Designing a nanobody against TsaE

A protein surface that mixes oily and charged side chains poses a chemical problem: covering nonpolar groups is favorable, but stripping water from nearby charges has a cost that new interactions must repay. Here that surface belongs to TsaE, a tRNA threonylcarbamoyladenosine biosynthesis protein from Bacteroidota, and the binder is a 112-residue nanobody (VHH). Every structure and binding effect described here is computed, not measured.

Target sequence: MKKVFSRVSLNDMTMVADFLATLAEKRAVFAFYGPMGSGKTTLIGKMIRIMLQQELDVTSPTFALINVYEAAKPVYHFDCYRIEKPEEALNAGIEEMLYSNAVCLIEWPEKIEALLPKNLITITLSSSDDESFRHIEINIPDHD

Starting nanobody: EVQLVESGGGLVQAGGSLRLSCVASGITLSKSITAWYRQPPGNERDWVATIFKEYTLYADSVKGRFTVSRDNAKNTLYLQMNSLEPEDTATYYCWDEYAEIWGQGTLVTVSS

Backbone model:
């Protein structure tokens, strides 16, 4: 089921992050699509701060591939931008993490498409007519 | 067993108002994510509004005209629909994200 939020302001981004963090109580894998600078890491960072109930700096783990956070259950933040072959993701243990009891927040999920579970939540960010706003589409599959 | 039961649909003139109700049993709405969807005749279900915690979210087509609310004591979700247009004609459904269950729906017809 698809939810579309046109003209998402900065304040609305916090509300969207809270919505996604609330879903993470029951859902595990969240795939964030969108071009560089679309706000993926900002939204993920807000989610992580909510889930951990901490004020911390969240940056994309582009070089490290994965950042790990310890909430009520583990939270994995993946940045697949530099993955060129699926073997790199397998060697890093990403497939095991995707099927664990952890929350997985994935940037550049198209780089590991073959490893993604079928019932993941997808979030697509794009520019709105006003550069201060974002268009956000959230697809939540009917079955987990 | 989880149930959602919608009511309050009917025939209304364009520009009019209507309030829909969704009574929940088997779940506590204040601890869930609950939404209104609508299905126009011969079309797919479209998202209308969502409520969770203190937040309300609206589709662009209804923003400013519709208000979703929740009465926790009655475990009931409401949709106040104002300034109704013929394009609002649809069967309106209540949906719960946690239970993944639909209500039976209530028909709203807006005449021109």
């Amino acid at each position: 089921m698809k939810k579309v939020f046109s003209r998402v302001s900065l304040n609305d981004m916090t509300m969207v992050a809270d919505f996604l963090a609330t879903l993470a109580e029951k859902r595990a894998v969240f795939a964030f699509y969108g071009p560089m600078g679309s706000g993926k890491t900002t939204l993920i960072g807000k989610m992580i701060r909510i889930m951990l109930q901490q004020e911390l700096d969240v940056t994309s783990p582009t070089f490290a591939l994965i950042n790990v956070y310890e909430a009520a259950k583990p939270v994995y933040h993946f940045d697949c931008y530099r993955i060129e072959k699926p073997e790199e993701a397998l060697n890093a243990g990403i497939e095991e993490m995707l099927y664990s009891n952890a929350v997985c927040l994935i940037e550049w999920p198209e780089k590991i498409e073959a490893l993604l579970p079928k019932n993941l939540i997808t979030i697509t960010l794009s520019s709105s007519d006003d550069e201060s706003f974002r268009h956000i589409e959230i697809n939540i599959p009917d079955h987990d | 067993e989880v149930q959602l039961v919608e009511s309050g649909g009917g025939l209304v003139q364009a520009g009019g108002s209507l309030r829909l109700s969704c009574v929940a049993s088997g779940i506590t709405l204040s601890k869930s994510i609950t939404a209104w969807y609508r299905q126009p005749p011969g079309n797919e279900r479209d998202w209308v509004a969502t409520i969770f915690k203190e937040y309300t979210l609206y589709a662009d087509s209804v923003k400013g005209r519709f208000t979703v609310s929740r009465d926790n004591a009655k475990n009931t979700l409401y949709l106040q629909m104002n300034s109704l247009e013929p394009e609002d004609t649809a069967t309106y459904y209540c949906w719960d994200e946690y239970a993944e269950i639909w209500g039976q729906g209530t028909l709203v017809t807006v005449s021109s």

Residues are numbered sequentially along each chain, with no antibody numbering scheme. The starting design cannot be placed reliably on the target. Each step makes one substitution in the best design so far and is judged against it.

What does L57Q, in the binder's CDR2, do? It is predicted to be harmful and is dropped. Neither the leucine nor the polar glutamine version has a dependable binding mode, so contacts cannot explain the loss.

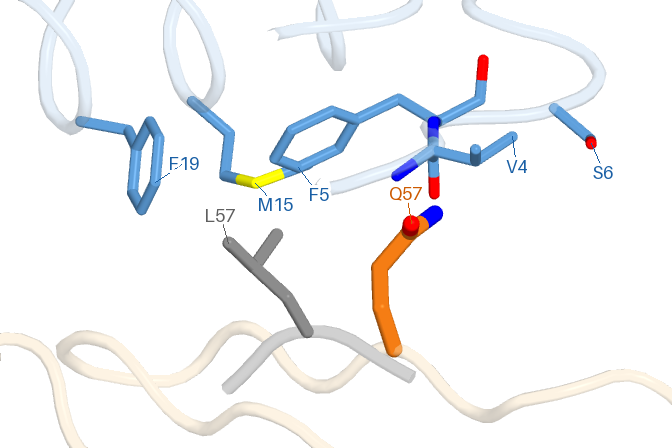
L57Q, with the old side chain in gray, the new one in orange, and target residues including Phe5, Met15 and Phe19 in blue. Throughout, dashed lines are the polar contacts of just the one model drawn; only those that persist from model to model count as bonds in the text.

How does L57F fare at the same position? It is predicted to be harmless, but brings no gain, so leucine stays. The model does now settle on a pose, with the new ring against the target's Phe5 and Met15, which suggests nonpolar surroundings.

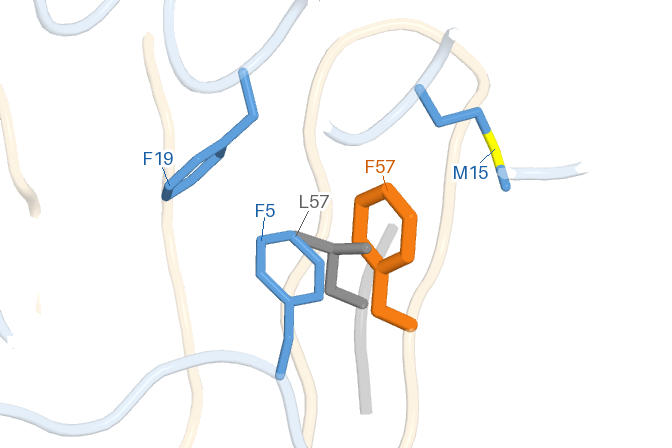
L57F with target residues Phe5, Met15 and Phe19.

What follows from F52V, also in CDR2? This substitution is expected to hurt and is set aside. Valine offers less nonpolar surface than phenylalanine, but with neither design reliably placed, the cause is uncertain.

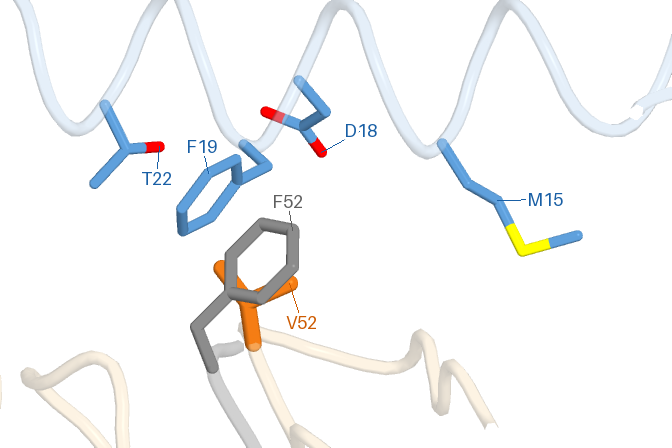
F52V with target residues Met15, Asp18, Phe19 and Thr22.

What about a different ring at binder position 57, with L57H? Histidine is predicted to be harmful, and the starting design stands. There are no trustworthy contacts before or after, although the results for glutamine and phenylalanine also suggest that polarity suits this position poorly.

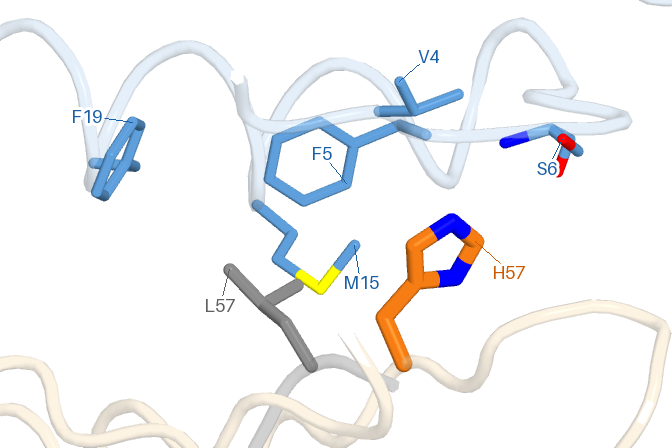
L57H with target residues including Phe5, Met15 and Phe19.

How does the binder respond to I33E in CDR1? The change is expected to hurt and is not kept. A negative charge replaces a branched hydrocarbon, but the complex remains undefined, so no particular contact can be blamed.

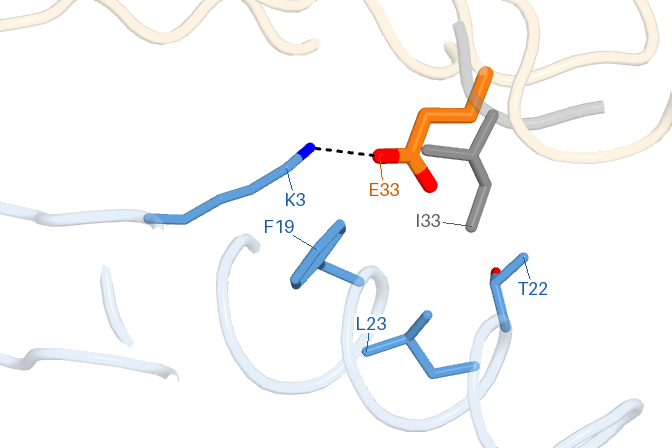
I33E with target residues Lys3, Phe19, Thr22 and Leu23.

What is the effect of W95I in CDR3? It is predicted to be helpful and gives a new best design so far. The previously unplaced nanobody now takes a defined position, yet its Ile95 makes no consistent contact with the target. Removing the bulky tryptophan may let neighboring residues settle, though direct contacts do not explain the gain.

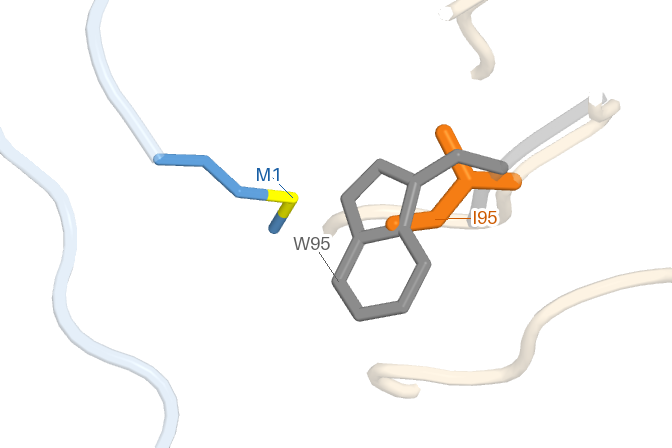
W95I with target residue Met1.

With Ile95 in place, what does K53Y do in CDR2? It is predicted to be very harmful, so lysine stays. The binder's Lys53 rests against the target's Asp18 and forms a salt bridge with it, whereas the tyrosine variant has no reliable pose. The positive charge probably helps orient the loop on this target helix.

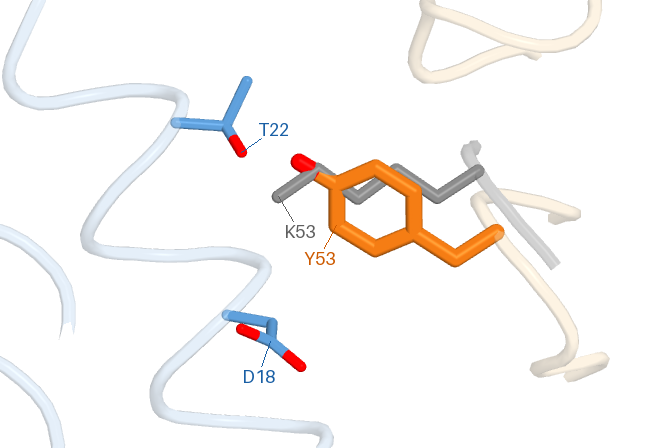
K53Y with target residues Asp18 and Thr22.

How does E100L, in CDR3, turn out? It is expected to help greatly and is carried forward with Ile95. The binder's Glu100 forms a salt bridge with the target's Arg27 and a hydrogen bond to its His143, while leucine lies against both residues. Arginine and histidine offer packing surfaces as well as polar groups, and leucine may use these without the cost of dehydrating a carboxylate.

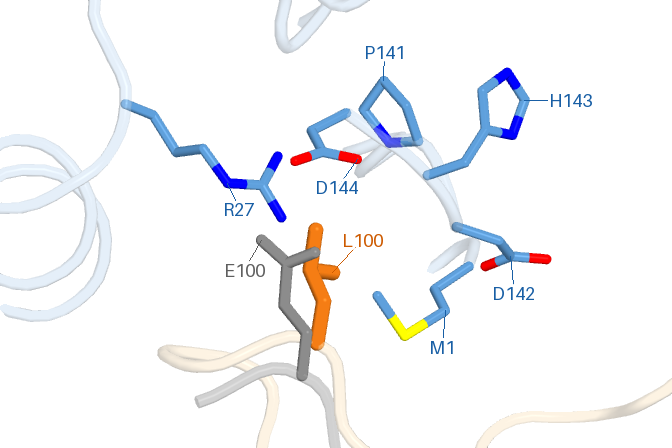
E100L with target residues including Arg27 and His143.

What happens when L100K puts a positive charge there? The substitution is expected to hurt badly and is discarded. Lysine still touches the target's Arg27 and trades packing on His143 for a hydrogen bond to its backbone. The binder's Tyr98 also gains a hydrogen bond to the backbone of target Thr22. Placing a like charge beside Arg27 probably outweighs both new bonds.

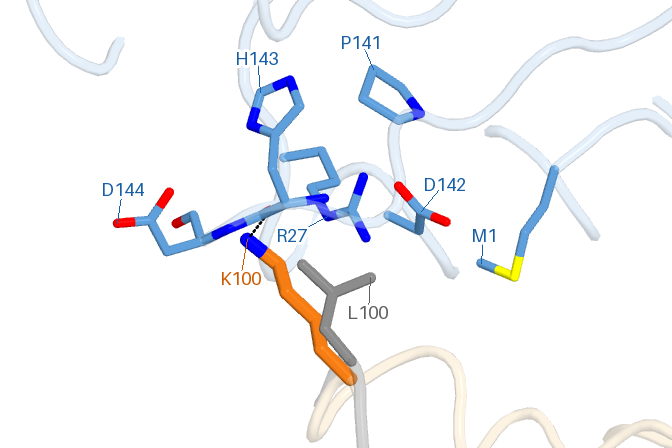
L100K with target residues including Arg27 and His143.

And what of a neutral amide, with L100Q? Glutamine is predicted to be harmful, so Leu100 remains. It hydrogen-bonds to the backbone of target His143 but gives up leucine's packing against that residue and Arg27, apparently a poor exchange even without charge repulsion.

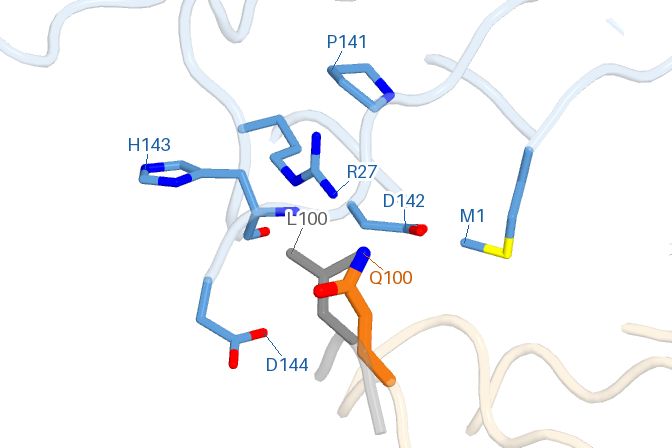
L100Q with target residues including Arg27 and His143.

Back in CDR2, how does F52L compare? It is expected to hurt, and phenylalanine is retained. The binder's Phe52 lies against the target's Asp18 and Phe19, while leucine touches Phe19 and Thr22. Since valine also does worse, this stretch of helix seems to prefer a broad aromatic face to a smaller aliphatic group.

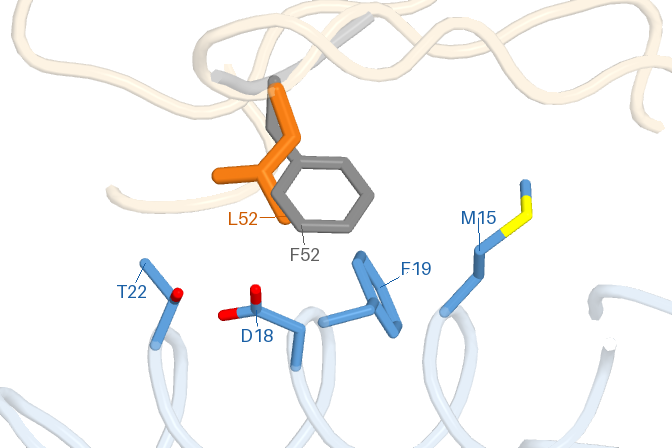
F52L with target residues Met15, Asp18, Phe19 and Thr22.

What comes of Y98S in CDR3? It is predicted to be harmless but no better, and is not adopted. The binder's Tyr98 hydrogen-bonds to target Glu25 and leans on both Glu25 and Lys26. Serine keeps the Lys26 contact and adds a backbone hydrogen bond with Arg27. Elsewhere, binder Asp96 gains a salt bridge to Lys26, and binder Glu97 and Leu100 reach target Met1 and Ile140, respectively. However, framework Tyr37 loses its hydrogen bond to target Lys3, and framework Trp47 leaves Lys3 and Phe5. The gains and losses appear to cancel.

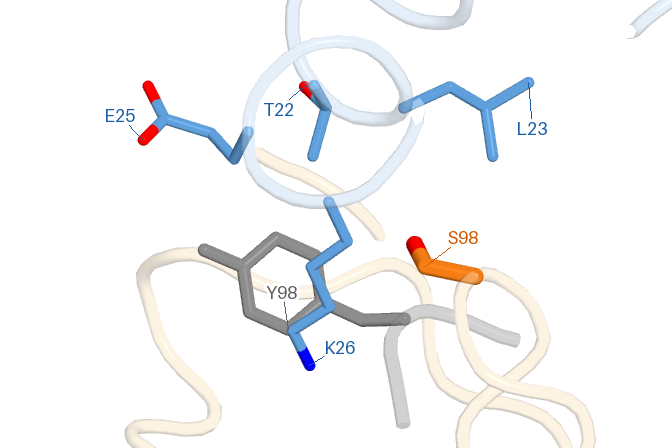
Y98S with target residues Thr22, Leu23, Glu25 and Lys26.

How does a short acidic side chain do, with L100D? It is predicted to be very harmful and is rejected. Aspartate still meets the target's His143 but loses leucine's contact with Arg27, forming no salt bridge in its place. Every charged residue tried here falls far behind leucine, which suggests that charge of either sign is costly.

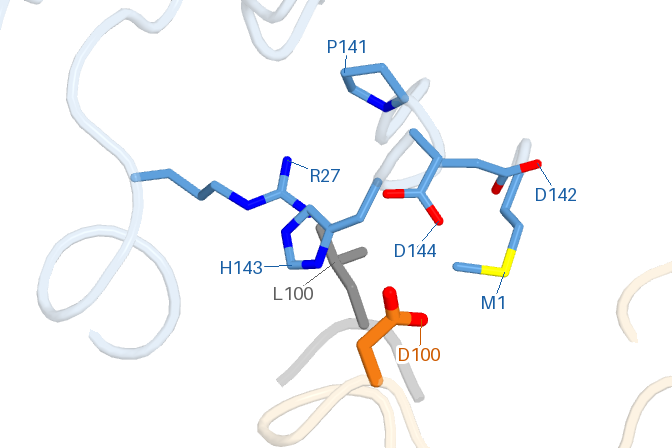
L100D with target residues including Arg27 and His143.

What does Y55R do in CDR2? It is expected to help and joins the best design so far. Like tyrosine, arginine lies along the target's Met15 and Asp18, but it turns a hydrogen bond with Asp18 into a salt bridge. Binder Thr50 also gains contact with target Phe19, and binder Phe52 and Lys53 with target Thr22, while binder Tyr98 stops packing against target Glu25. Both the charge pairing and the closer fit of CDR2 may contribute.

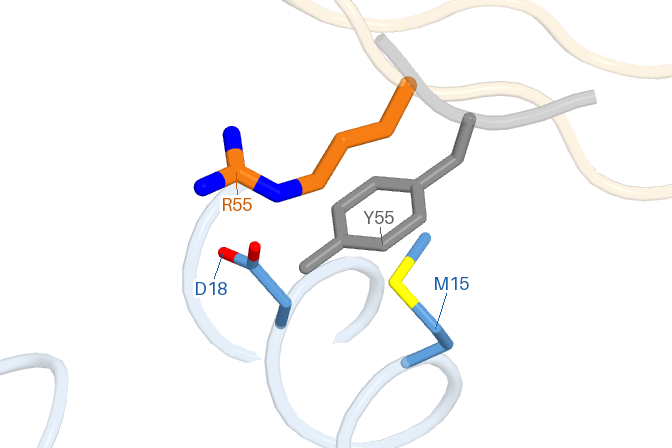
Y55R with target residues Met15 and Asp18.

What is the result of I33Y in CDR1? It is expected to hurt severely, so isoleucine stays. The binder's Ile33 nestles among the target's Phe19, Thr22 and Leu23, and with tyrosine the complex is no longer well defined. Taken with the glutamate result, this suggests a spot suited to a compact, nonpolar side chain.

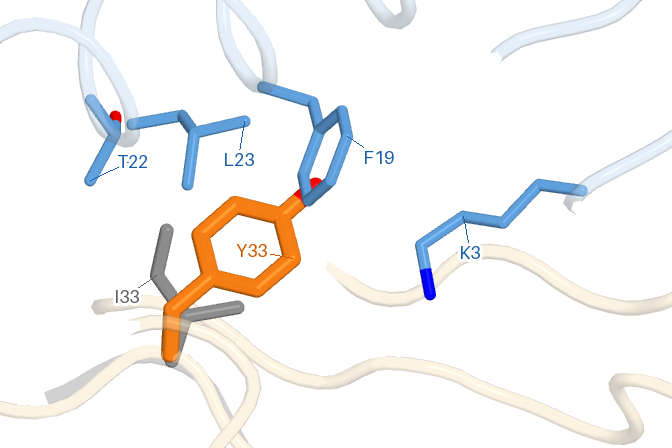
I33Y laid onto the earlier design's pose, with target residues Lys3, Phe19, Thr22 and Leu23.

The best design overall is Y55R/W95I/E100L. It is predicted to bind far better than the starting nanobody, and its interface is modelled with confidence.

Final nanobody: EVQLVESGGGLVQAGGSLRLSCVASGITLSKSITAWYRQPPGNERDWVATIFKERTLYADSVKGRFTVSRDNAKNTLYLQMNSLEPEDTATYYCIDEYALIWGQGTLVTVSS

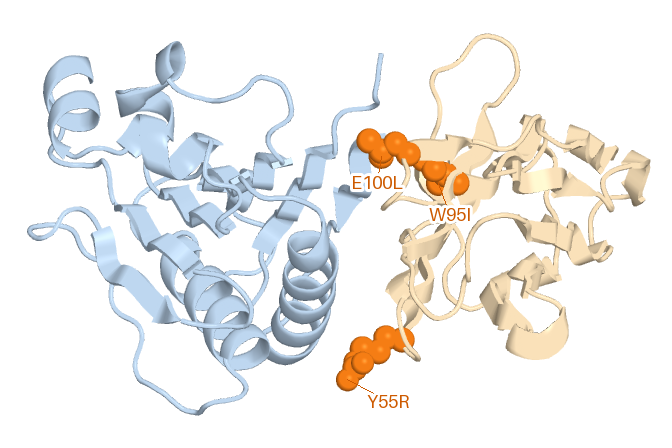
The final complex, with the target in pale blue, the binder in pale orange and the Y55R/W95I/E100L side chains as orange spheres.

The predictions favor a binder that covers the target's nonpolar patch of Phe5, Met15, Phe19 and Leu23. On the nanobody, that means a compact Ile33, an aromatic Phe52 and leucine or phenylalanine at position 57, supported by framework Trp47. Beside the patch, they favor positive side chains facing the helix's acids: in the final model, binder Arg55 pairs with target Asp18, and binder Lys53 now pairs with target Glu25.

In CDR3, the predictions favor leucine at position 100, which ends up against target His143, and isoleucine over tryptophan at position 95, which in the final model touches target Met1. Position 98 accepts tyrosine or serine. Binder Tyr37, Thr50 and Glu97 make polar contacts with target Lys3, as binder Asp60 does with target Ser6, though no step tests them. The changes to avoid, by these predictions, are polar residues at binder position 57, smaller aliphatic ones at 52, an acid or a large ring at 33, tyrosine in place of the charge at 53, and polar or especially charged residues at 100.